Student: The target is a DUF469 domain-containing protein from Alteromonadales: MNSVKNRRLRKKLYLDEFAMLGFEFSCTLNAKDSNDFDSLLSQLVEFVESRELSMGGGGDNTLFSAFICSDHRYKSVTDEDRAAITAWLDENTAIDNVIIGELIDANYGI

The starting design is a 74-residue minibinder: MKLSKEEKERFKRILRRLFKHMEKIAEQMGPSTRFFLKPPPEVLKEAGLPTKVIEFNASEFEEQKEIFLEVLEQ

The two are predicted to dock like this:
Amino acid sequence: MNSVKNRRLRKKLYLDEFAMLGFEFSCTLNAKDSNDFDSLLSQLVEFVESRELSMGGGGDNTLFSAFICSDHRYKSVTDEDRAAITAWLDENTAIDNVIIGELIDANYGI
Amino acid sequence: MKLSKEEKERFKRILRRLFKHMEKIAEQMGPSTRFFLKPPPEVLKEAGLPTKVIEFNASEFEEQKEIFLEVLEQ
Repeated sequence: MNSVKNRRLRKKLYLDEFAMLGFEFSCTLNAKDSNDFDSLLSQLVEFVESRELSMGGGGDNTLFSAFICSDHRYKSVTDEDRAAITAWLDENTAIDNVIIGELIDANYGI
Repeated sequence: MKLSKEEKERFKRILRRLFKHMEKIAEQMGPSTRFFLKPPPEVLKEAGLPTKVIEFNASEFEEQKEIFLEVLEQ
């Protein structure tokens, strides 16, 4: 256990209730042409935005991966957000082999 | 609305983590990799960008990283 810290210090160090949590995912695309990547990305952006989340990632015609974190300066991704993204990916017929990471500290995690 | 210094630092850490993930992808995949970034809306506003998502290829990667991190340096 590191020392107990007051709220102001916890905020400056991104600890406890101020932690920045996120998760990564990866999947494969069963796209039949390159337009499926564009369509997937557009739809994913809309869904991620609807949950007030940010993301960064990349892919090609086969692999698709991203890291998800919060849009808000003082909020973190929740287990509910992770579950919603997972369900969204599982529903998409253009996506296979979904692998979802655990929530990690986006600032201090590896 | 302008971000405070503390808020800029928090968003900068978020962006670094997102780019770190994209760098991992770049190492695993070839030059045909398509990158995408949906940053926090306040970062888009600071950068003067009208779109929700920024797409770029591997050759543009370092330029895009510099643009977003420089926006938050002020």

Where do they meet?

Tutor: The binder's first strand pairs with the target strand running from Met55 to Gly59, which is mostly glycine. Its first helix lies across the target's sheet, reaching loop residues Tyr14, Met20 and Arg73. All structures and outcomes here come from computation rather than measurement.

Student: Would Glu7→Thr with His21→Tyr be a step backward?

Tutor: No, a predicted step forward, and this variant becomes the baseline. In the first helix, Thr7 gives up a salt bridge to target Arg73. Tyr21 keeps histidine's hydrogen bonds to target Glu24 and Ser65 and adds packing against Ser65. The larger ring may fit better, but neither substitution is tested alone.

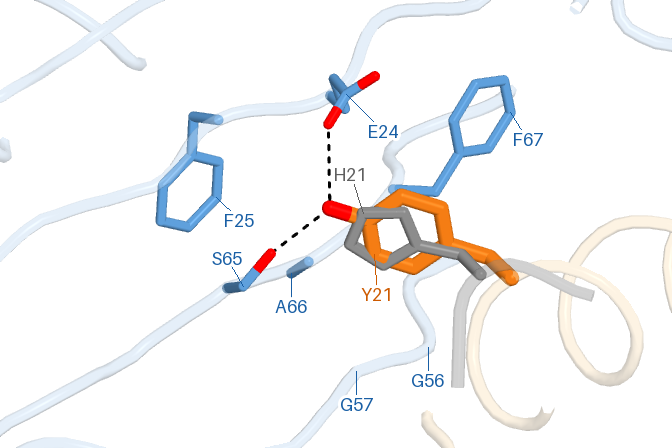
His21→Tyr, with the old side chain gray, the new one orange, and target residues including Glu24, Ser65 and Phe67 blue. Only one of the repeated predictions is pictured each time, with dashes for its possible hydrogen bonds; the text counts only contacts that most of the models share.

Student: Does the Met22→Ile variant still hold onto the target as well?

Tutor: Yes, about as well in the model, so the baseline stays. Both side chains reach from the helix to target Gly56 and Gly57, suggesting that either hydrophobic shape can cover this flat patch.

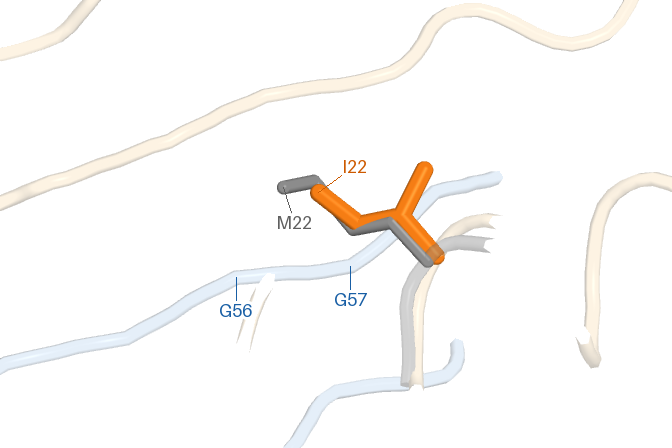
Met22→Ile beside target Gly56 and Gly57.

Student: Is the variant with Phe35→Tyr and Lys38→His worse at binding than the baseline?

Tutor: Yes, it is predicted to be worse. On the binder's strand, either ring at 35 only grazes the target. His38 keeps the backbone pairing with target Met55, but loses lysine's salt bridge to Asp71 and hydrogen bond to the Leu53 backbone. Those losses are a plausible cause, though Tyr35 may contribute.

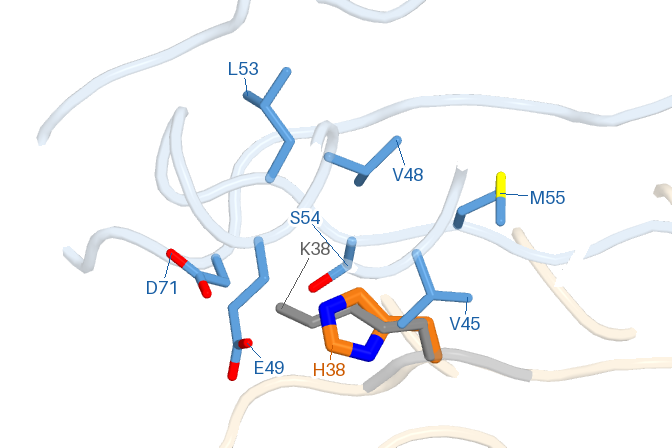
Lys38→His with target Glu49, Leu53, Met55 and Asp71.

Student: Does Arg10→Phe with Lys38→His reduce binding?

Tutor: No, predicted binding holds, and the baseline is unchanged. In the helix, Arg10 touches only target Arg73, whereas Phe10 also reaches Tyr14, Met20 and His72. His38 again forfeits lysine's side-chain bonds, so a gain and a loss may be cancelling.

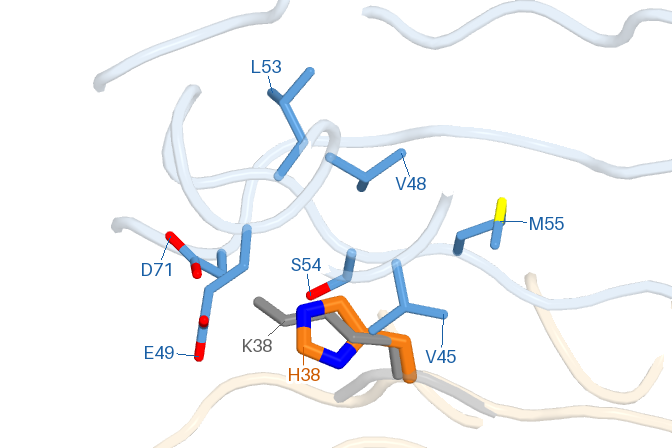
Lys38→His among target Val45, Glu49 and Asp71.

Student: Is binding lost with Pro41→Tyr?

Tutor: Yes, computed binding declines. Pro41, in the binder's second helix, rests against target Asp71; tyrosine makes a backbone hydrogen bond there instead. Binder Phe36 also loses contact with target Ala66. Proline's rigidity may help position the nearby strand.

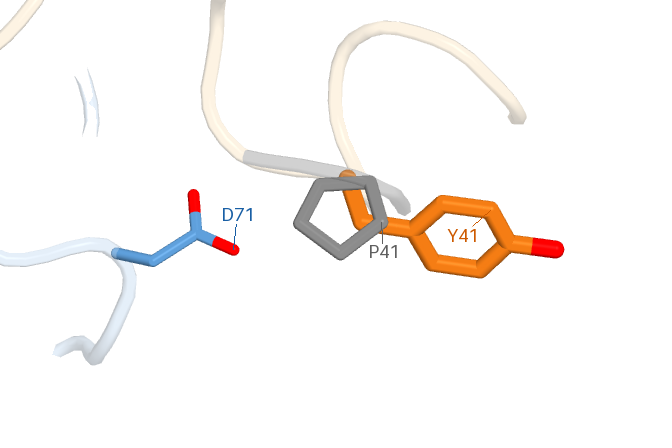
Pro41→Tyr next to target Asp71.

Student: Would Glu9→Phe with Ile14→Tyr be a step backward?

Tutor: Yes, predicted binding worsens sharply. Phe9 gains contact with the target's Tyr14. The binder's new Tyr14 still touches target Met20, adding Cys69 and a hydrogen bond to Ser54, but binder Leu18 loses target Met55 and Cys69. Extra bulk may shift the helix, though the blame cannot be divided between the substitutions.

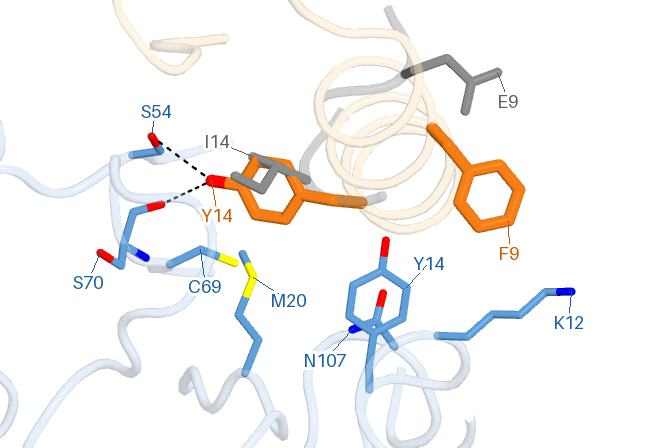
Ile14→Tyr and Glu9→Phe with target Tyr14, Met20, Ser54 and Cys69.

Student: Does the Phe36→Lys variant hold on as well as the baseline?

Tutor: No, it is expected to hold on less well. Phe36 projects from the binder's strand into a hydrophobic pocket that includes target Phe37, Leu41, Met55, Phe64 and Ala66. Lysine retains the backbone pairing with target Gly57 but packs against only Leu41 and Phe64. A slim, charged chain probably suits this pocket poorly.

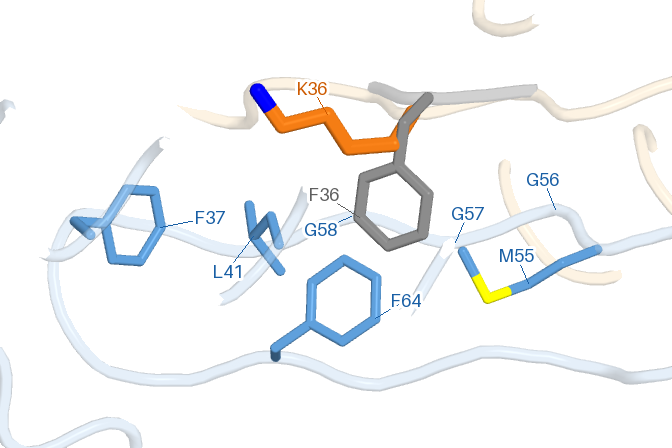
Phe36→Lys among target Phe37, Leu41, Met55 and Phe64.

Student: Is the Arg17→Lys variant a worse binder?

Tutor: Yes, it is modelled as worse. Both helix residues lie against target Phe67 and Ala106 and hydrogen-bond to the Ile110 backbone, so the contacts don't explain the difference.

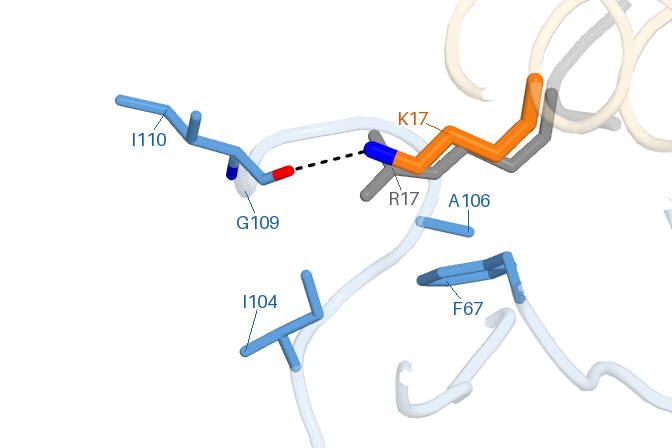
Arg17→Lys with target Phe67, Ala106 and Ile110.

Student: Does Leu37→Arg reduce binding?

Tutor: Yes, the predicted reduction is large. Leu37, on the strand, only brushes target Met55 and Gly56, and arginine makes no lasting contact. Meanwhile binder Ile14, Arg17 and Leu18 each lose a target contact, which suggests that leucine supports the helix from within the binder.

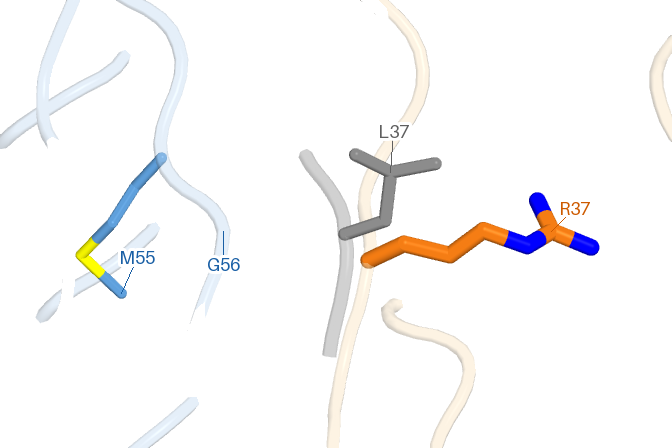
Leu37→Arg near target Met55 and Gly56.

Student: Is binding lost with Phe35→Tyr and Lys38→Glu?

Tutor: Yes, computed binding declines steeply. Tyr35 now leans on target Gly58, but Glu38 loses the bonds to target Asp71 and Leu53 and brings a negative charge near Glu49. Repulsion could explain why this fares worse than Tyr35 paired with His38.

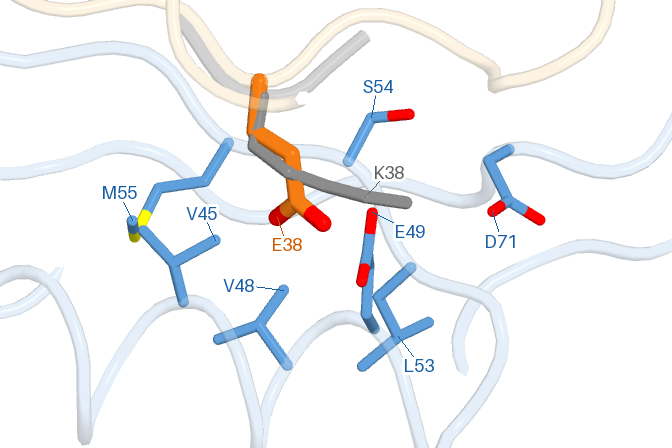
Lys38→Glu with target Glu49, Leu53 and Asp71.

Student: Would Pro39→Ser set this binder back?

Tutor: Yes, modelled binding worsens. Either loop residue has little contact with the target, but with serine, binder Phe36 loses packing against target Met55 and Gly57. Proline may steady the end of the strand.

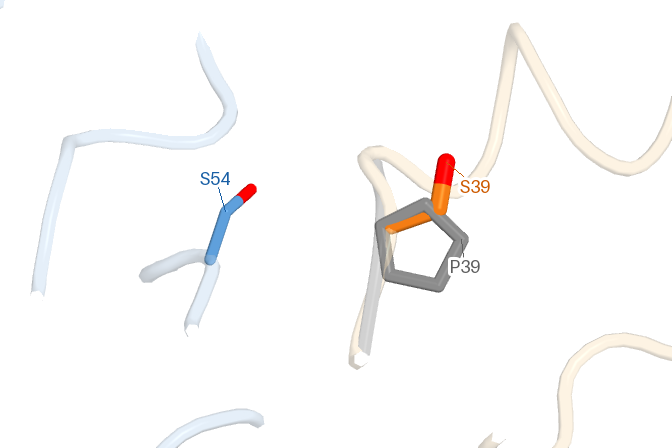
Pro39→Ser near target Ser54.

Student: With Arg34→Phe and Phe35→Ile, does the binder still hold on as well?

Tutor: Yes, about as well by prediction, and neither is carried forward. Phe34 keeps the packing against target Phe37 and the backbone pairing with Gly59, while Ile35 stays at the fringe. The lost salt bridge to target Asp38 seems dispensable, or is offset by changes such as a new one between binder Arg10 and target Asp71.

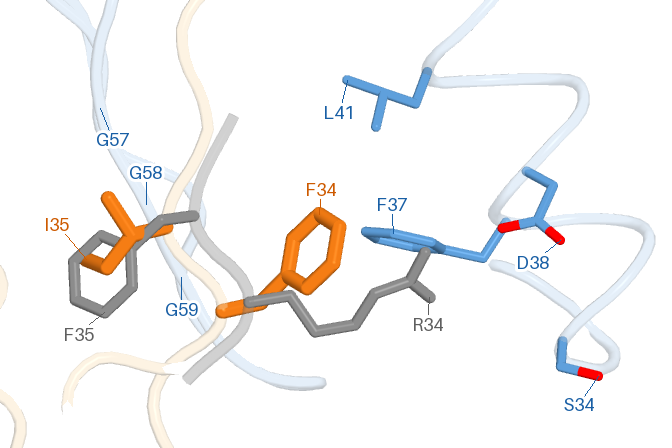
Arg34→Phe and Phe35→Ile with target Phe37, Asp38 and Gly57 to Gly59.

Student: Is the variant with Tyr21→Trp and Phe35→Leu worse than the baseline?

Tutor: Yes, its predicted binding is worse. Trp21 reaches target Ile104 and Ile110 but gives up the hydrogen bonds to Glu24 and Ser65. Leu35, like phenylalanine, hardly meets the target. The missing hydroxyl may matter, although either substitution could be responsible.

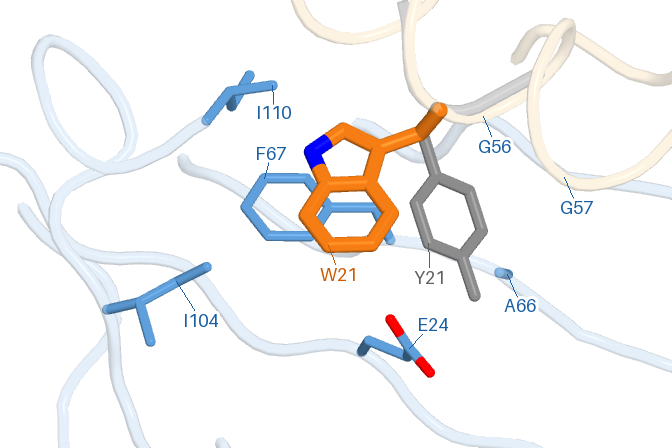
Tyr21→Trp with target Glu24, Phe67, Ile104 and Ile110.

Student: Does Phe11→Arg reduce binding?

Tutor: Yes, it greatly reduces computed binding. Phe11, in the first helix, merely skims target Asp71, and arginine has no stable target contact. That hardly accounts for the drop; perhaps the ring is needed in the binder's own core.

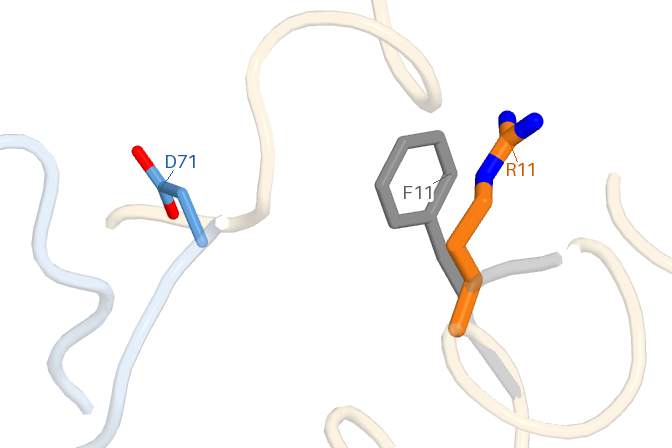
Phe11→Arg near target Asp71.

Student: Is binding lost with Phe35→Lys?

Tutor: Yes, it is expected to decline. Both residues only graze target Gly57 and Gly58, but binder Ile25, Met29 and Phe36 each lose a target contact, while others appear elsewhere. A charge here may disturb how the binder's helix and strand sit together.

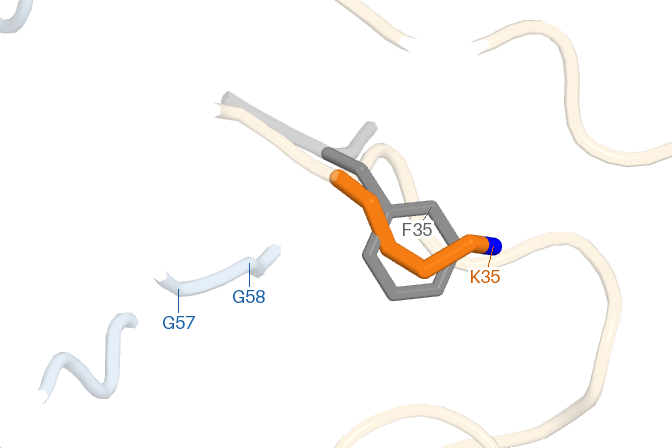
Phe35→Lys beside target Gly57 and Gly58.

Student: Would Arg10→Phe alone be a step backward?

Tutor: No, a predicted step forward, and it joins the baseline. Where arginine touches only target Arg73, the ring nestles among Tyr14, Met20, Asp71, His72 and Arg73. It probably fills this niche better and removes a positive charge beside Arg73. The result also suggests that His38 cancels this benefit in the earlier pairing.

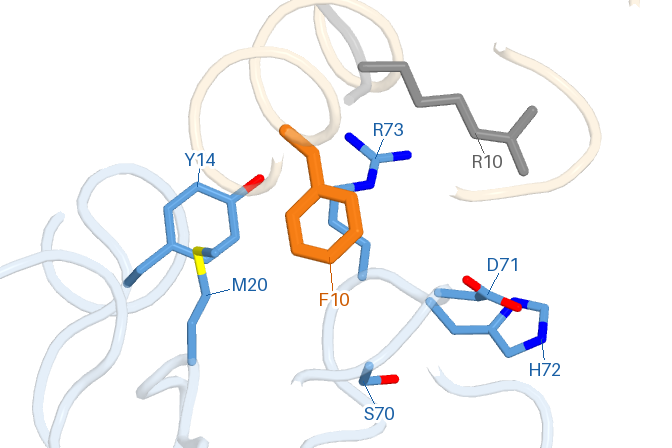
Arg10→Phe among target Tyr14, Met20, Asp71, His72 and Arg73.

Student: Which design is best overall?

Tutor: The one carrying Glu7→Thr, Arg10→Phe and His21→Tyr, predicted to bind far better than the start, with a confidently modelled interface: MKLSKETKEFFKRILRRLFKYMEKIAEQMGPSTRFFLKPPPEVLKEAGLPTKVIEFNASEFEEQKEIFLEVLEQ

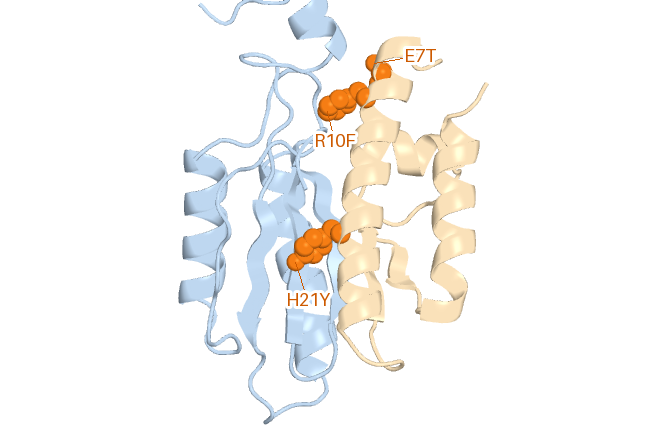
The final complex, with the target pale blue, the binder pale orange and side chains that differ from the start as orange spheres.

Student: So what does this target want from a binder?

Tutor: The predictions favor a strand whose positions 34, 36 and 38 pair with the target's backbone, with phenylalanine at 36 filling the hydrophobic pocket and lysine at 38 reaching target Asp71. Along the binder's helix, they favor phenylalanine at 10, arginine at 17 and a hydrogen-bonding ring such as tyrosine at 21, with Leu18 and either methionine or isoleucine at 22 covering the sheet.

They also favor keeping binder Phe11, Leu37, Pro39, Pro41 and a hydrophobic residue at 35, despite their limited contact with the target. They disfavor positive charges at 11, 35, 36 and 37, and probably an acid at 38 or extra bulk at 14, though those last two appear only in paired substitutions.